# Mutating a minibinder against a PIG-L family deacetylase

Our target is a PIG-L family deacetylase.

Target sequence: MSPSSLESMMGRRILLLSPHADDVAYSIGGIVARLSMRADLRLMTIFGYSGWALPQASCEKSADAISAEREREDRAYCARRWIDYDLLSCPDSFMMGYDKATELSLAATDDPRTEDVVNLIRNAVACRVPQVVLAPCGLGGHVDHQIVRIAADALHHIEVLYYEDVPYSSSLPLPELERQLAVQGLTPAMTADIEVVLESKCEDMWGYRSQTSASTISEMLLHAGRVGTGTARYAERLWRRLN

Starting binder: MTIAEIFHRGPALKARNDPEARQQLRELAARVQDQVDNDGSLTEASRGIFRAYIDYIHRFLNGEDPDADRRH

Folding the sequences together gives this model.
């Protein structure tokens, strides 16, 4: 039976799929904070070859230097939260030369990276033998997130839960996000209360100095608040495939 | 104030952007600066977040786009 609460995930081997360095901390850093030291967490960053950083972090740096800085940020996050770390050096949309419009509109089925990334993720999952995979739902347009979503959809005989990508799924109006999740055949799996860990999630996000601004924090907080319930002012949601 | 409390105040005031809302943003930035200066319990990460939020407010009030540099 699919997990329906954080308690049901404790003691499990859990693989967290992160399209880029930061995406797990941004999207499900509250769930991670609640599971840290209570489940066997492993984070896999897929698009580790990247040339993108905030202007002050990217000034006159090569893509290799920026990729190394982002790897250090991921490793520091994983060390703080007791997460084992895997890095794949797949080139991200920035390294493909995509402009913002292409990045947000290109279908993953049309992207030349997709088949290779799906195979890499399948092989990594076969090697690690997780009991649960947490993957991005891939809504909001970003082609790199969609590629990881396609790879997760191709996993069989493993429980897969889908998280709401911050900032991309979080940029959609809530009714539209929920409509698109339903069209994709996803149903609610759980709503995790993250209020008691919310300040530490913000601090984890801040550890990604090359990526995180005040706007990044604001966008996360708005999304966590709007998906909250009457008893959980701030939440993160996980979704599952229909049977 | 917590990070969440401070960040909750800004979006509606930014959206209004009338003289009263702009004055309330200046007062919010001043209050956050006072907390940065005087609250010894803040972590270094929280201090950094608060300073970034103060800068965000000031850039908005100065007619800059405070969101222009965000992508990954």

Every structure and binding effect we discuss is computed rather than measured.

## Leucine in place of Tyr56

What leucine in place of binder Tyr56 does, basically, is sharply reduce predicted binding. The tyrosine rests against target Ala214 and Ser215, while the candidate has no reliable placement. Perhaps leucine cannot cover that surface as a ring does.

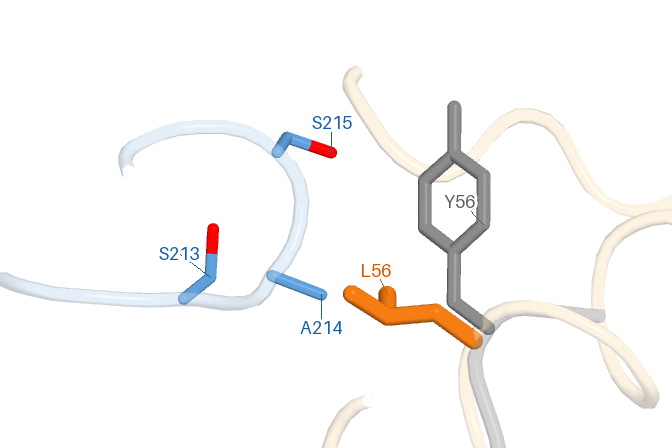
Leucine (orange) in place of Tyr56 (gray), overlaid on the earlier pose, with target Ser213, Ala214 and Ser215 in blue. Only one of the repeated predictions is pictured each time, with dashes for its possible hydrogen bonds; some don't hold up in repeat predictions, and the text doesn't count them.

## Tryptophan in place of Asp69

Introducing tryptophan in place of binder Asp69 lowers predicted binding. Both residues touch target Pro55, but binder Tyr56 now loses target Ser215. The bulk may disturb nearby packing, so we keep aspartate.

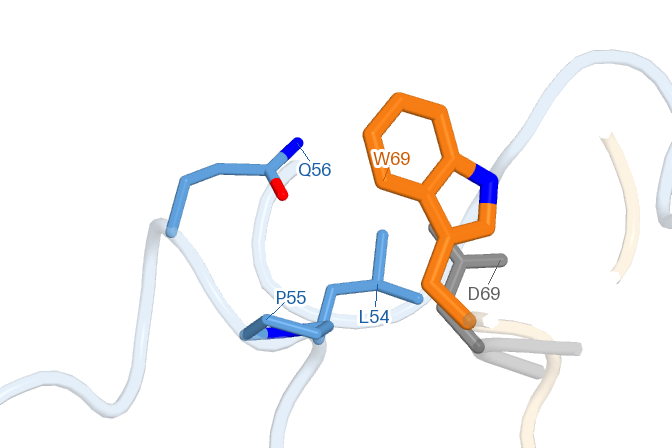
Tryptophan in place of Asp69, near target Leu54, Pro55 and Gln56.

## Tryptophan in place of Asp67

With tryptophan in place of binder Asp67, modelled binding seems far weaker than the baseline's. Aspartate hydrogen-bonds to target Ser215, and the candidate finds no dependable pose. That hydroxyl may need a compact acceptor.

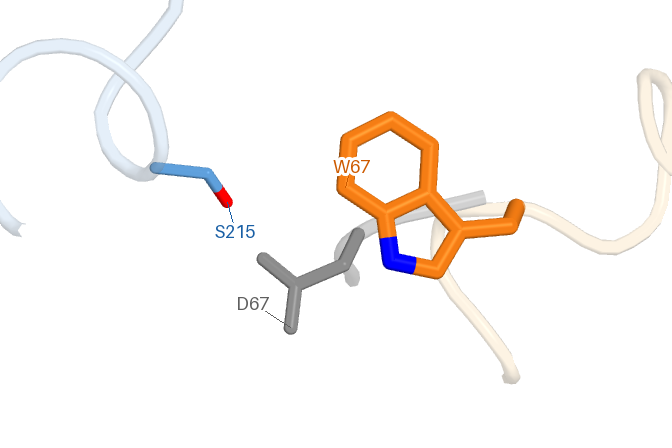
Tryptophan in place of Asp67, overlaid on the earlier pose beside target Ser215.

## Alanine in place of Pro66

The predicted effect of alanine in place of binder Pro66 is a large loss of target engagement. Proline only grazes target Ser215, so contacts hardly explain why the pose becomes uncertain. Its rigid ring may shape the loop carrying Asp67.

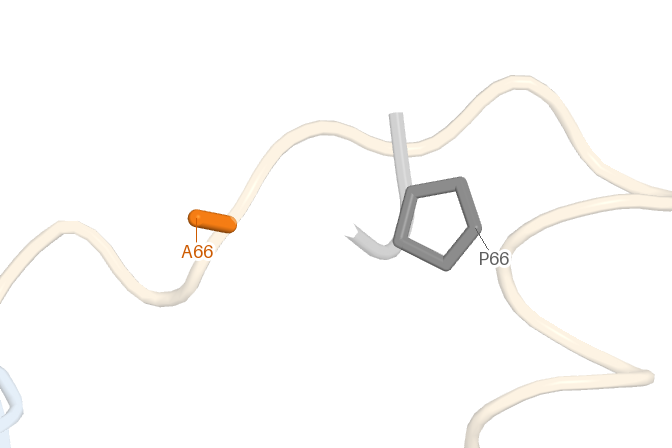
Alanine in place of Pro66, overlaid on the earlier pose, with no target residue near enough to draw.

## Glutamine in place of Arg70

Glutamine in place of binder Arg70 seems to diminish predicted affinity greatly. Arginine lies against target Ser215 and forms a salt bridge with target Glu219. Shorter, neutral glutamine cannot make that charge pair, and no convincing pose emerges.

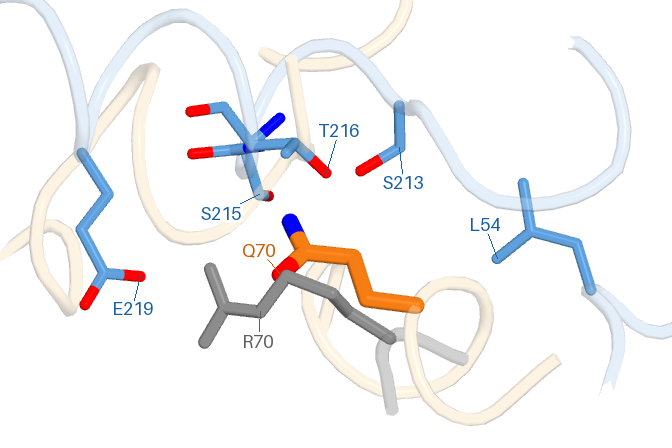
Glutamine in place of Arg70, overlaid on the earlier pose near target Ser215 and Glu219.

## Alanine in place of Arg70

For alanine in place of binder Arg70, computed affinity falls steeply from the baseline. A methyl group offers neither arginine's reach nor any polar bonding, which may be why this pose is also unreliable. Our baseline remains the starting design.

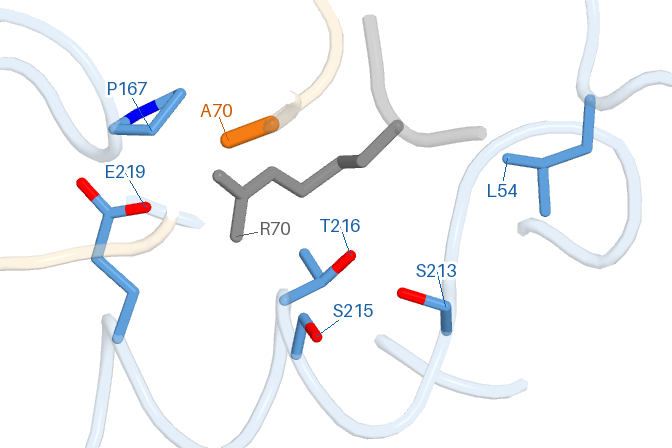
Alanine in place of Arg70, near target Leu54, Ser215 and Glu219.

## Isoleucine in place of Ser46

What isoleucine in place of binder Ser46 does is boost predicted binding. Serine hydrogen-bonds to target Glu203, whereas isoleucine packs against both Glu203 and Glu199. Binder Ala45 also reaches target Trp206, though binder Ile3 lets go of Glu199.

Why would a hydrophobic residue suit two glutamates? Their side chains have nonpolar stems, and covering these plausibly outweighs the lost bonds. This candidate becomes the baseline.

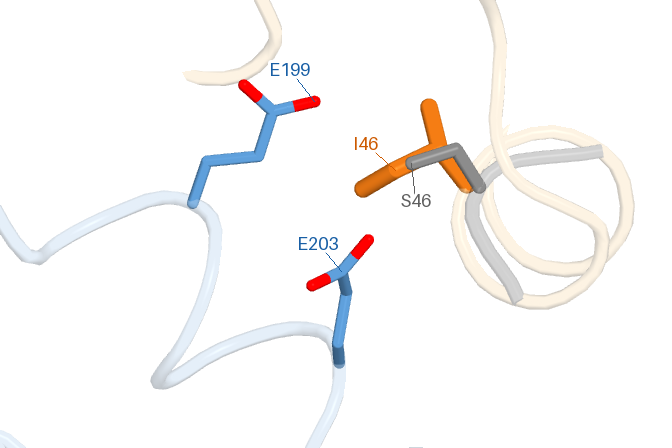
Isoleucine in place of Ser46, beside target Glu199 and Glu203.

## Serine in place of Asp69

Introducing serine in place of binder Asp69 leaves predicted binding essentially intact. Aspartate leans on target Pro55; serine merely brushes Trp52, Leu54 and Pro55. So neither the charge nor that packing looks essential, though tryptophan's bulk appears unwelcome. We keep aspartate.

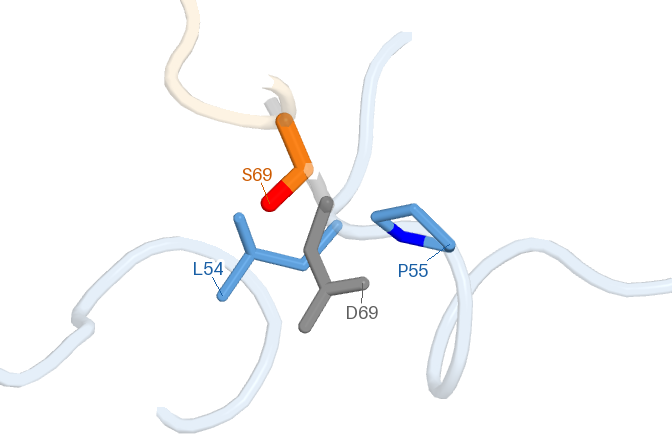
Serine in place of Asp69, near target Leu54 and Pro55.

## Histidine in place of Asp67

With histidine in place of binder Asp67, expected binding strength is far below the baseline's. As with tryptophan, we lose a credible pose. Histidine can form hydrogen bonds, so aspartate's size or charge probably matters beside target Ser215.

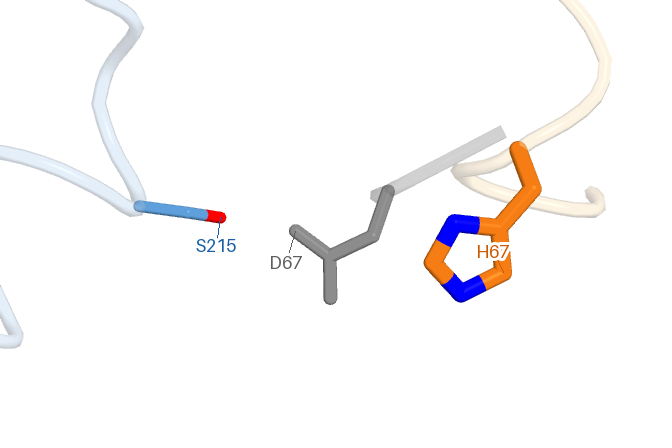
Histidine in place of Asp67, overlaid on the earlier pose beside target Ser215.

## Methionine in place of Arg71

Methionine in place of binder Arg71 gives predicted engagement comparable to the baseline. It keeps arginine's packing on target Trp52, bonds to that residue through its backbone, and reaches target Lys100. Binder His72 also picks up target His20, Tyr26 and Pro167. The added contacts bring no evident gain, so arginine stays.

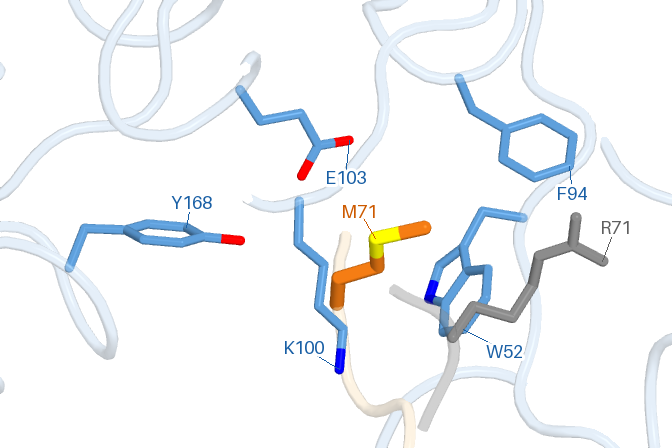
Methionine in place of Arg71, with the old binder overlaid on the new pose, near target Trp52 and Lys100.

## Tyrosine in place of Arg71

Tyrosine in place of binder Arg71 seems to leave computed affinity intact. The ring trades target Trp52 for Pro167 and Tyr168, suggesting that this tail can settle in several comparable ways. The baseline stands.

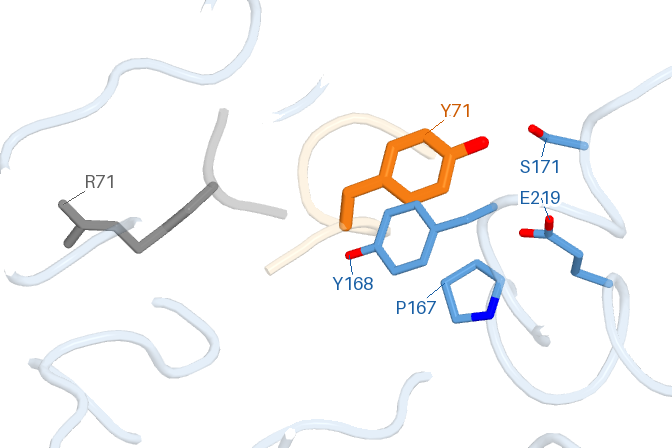
Tyrosine in place of Arg71, with the old binder overlaid on the new pose, near target Pro167 and Tyr168.

## Leucine in place of Ile49

For leucine in place of binder Ile49, predicted affinity declines from the baseline. Isoleucine fits against target Cys202, Trp206 and Ile217. Leucine misses Cys202, and binder Ala45 loses Trp206; new contacts from binder Ile3, Phe7 and His8 evidently do not compensate. These side chains are isomers, so branching probably matters, and we retain isoleucine.

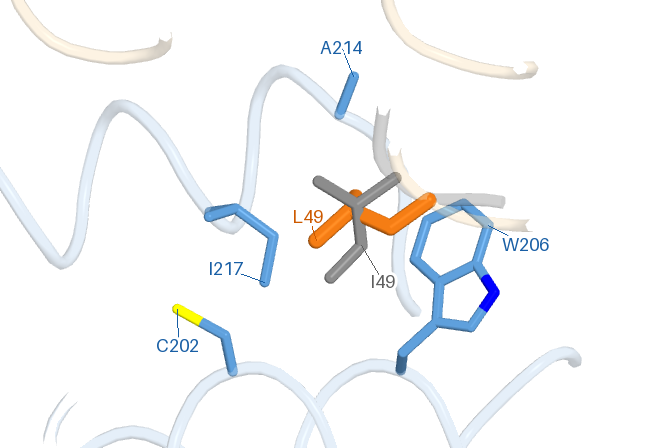
Leucine in place of Ile49, among target Cys202, Trp206 and Ile217.

## Alanine in place of Pro11

What alanine in place of binder Pro11 does is improve predicted binding. Both touch target Leu222, but now look at binder His8: it gains a hydrogen bond to the backbone of target Leu221 and packs against Leu221 and Leu222.

Proline lacks the backbone hydrogen that helices use for bonding, so alanine may let this first helix seat better. We carry the mutation into the baseline, alongside Ile46.

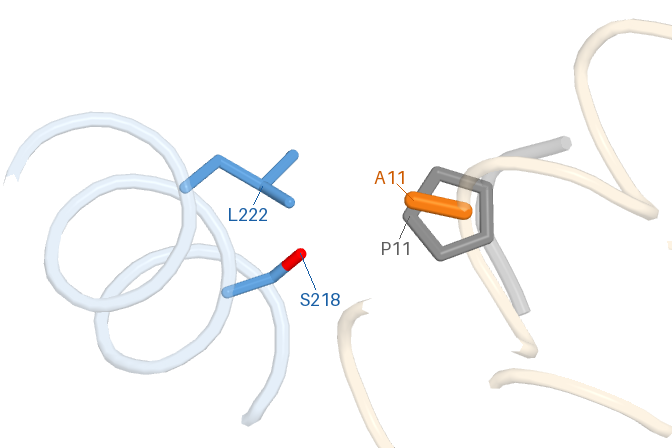
Alanine in place of Pro11, near target Ser218 and Leu222.

## Lysine in place of His72

Introducing lysine in place of binder His72 leaves modelled binding about where it is. Histidine touches target Lys100. Lysine instead forms salt bridges with target Asp22 and Asp23, packs on Pro167 and Tyr168, and bonds to Tyr168 through its backbone. Meanwhile, binder His8 loses its bond to target Leu221. Gains and losses may cancel, and histidine stays.

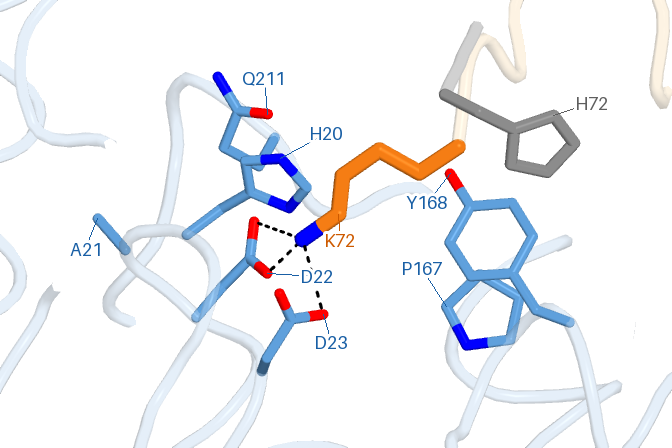
Lysine in place of His72, near target Asp22, Asp23, Pro167 and Tyr168.

## Histidine in place of Arg70

With histidine in place of binder Arg70, predicted binding seems level with the baseline. The salt bridge to target Glu219 goes, but the ring packs on target Leu54 and Ser215 and hydrogen-bonds to Ser213. So the bridge looks replaceable. Glutamine and alanine may lack such compensation, although they are tested on an earlier baseline. We keep arginine.

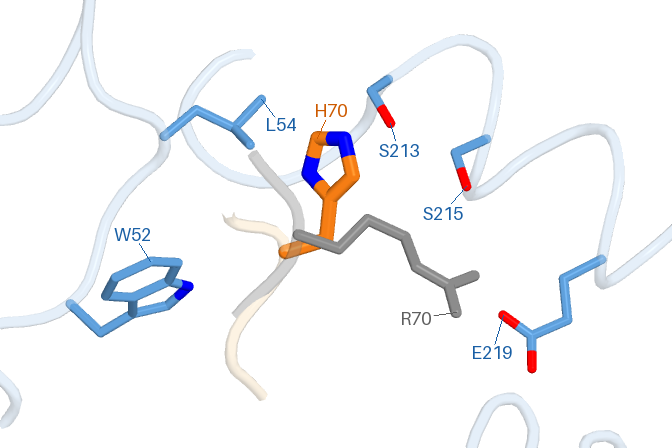
Histidine in place of Arg70, near target Leu54, Ser213, Ser215 and Glu219.

## Phenylalanine in place of Ile49

Phenylalanine in place of binder Ile49 cuts predicted engagement drastically. Like leucine, it keeps target Trp206 and Ile217 but misses Cys202. Binder Ile3 gains target Glu199, but Phe7 loses target Ile217, and His8 loses its hold on target Leu221. The larger ring may push the first helix out of position, so isoleucine stays.

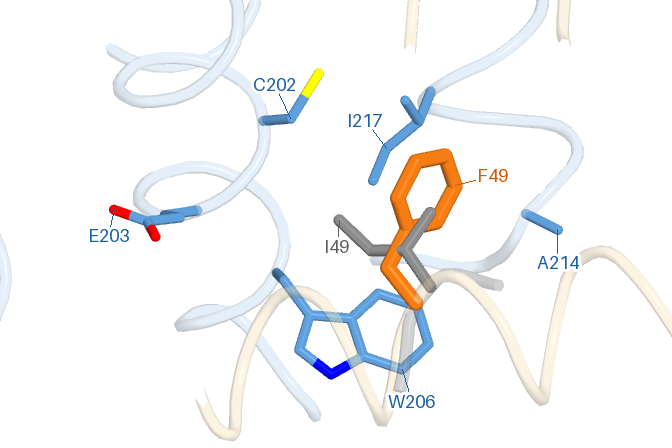
Phenylalanine in place of Ile49, among target Cys202, Trp206 and Ile217.

## What this target wants

Our best design carries isoleucine in place of Ser46 and alanine in place of Pro11. Its modelled interface is confident, and it is predicted to bind far better than the starting design.

Final binder: MTIAEIFHRGAALKARNDPEARQQLRELAARVQDQVDNDGSLTEAIRGIFRAYIDYIHRFLNGEDPDADRRH

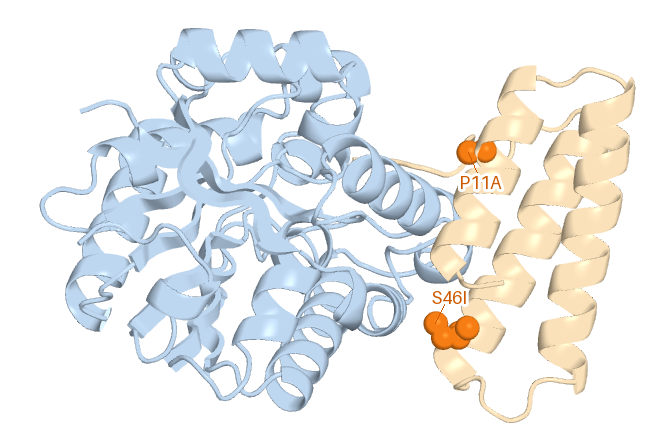
The final complex, with the target pale blue, the binder pale orange, and binder Ile46 and Ala11 as orange spheres.

The predictions favor closely fitted hydrophobic packing: binder Ile46 across target Glu199 and Glu203, Ile49 against target Cys202, Trp206 and Ile217, and Tyr56 over target Ala214 and Ser215. In the first helix, they favor alanine over proline at 11, with Phe7 and His8, themselves never varied, meeting target Leu221.

In the binder's tail, they favor proline at 66, aspartate at 67 for target Ser215, and either arginine or histidine at 70. Positions 71 and 72 look tolerant, and extra contacts there bring no predicted reward.

They argue against leucine or phenylalanine at 49, leucine at 56, alanine at 66, bulky rings at 67 or 69, and glutamine or alanine at 70.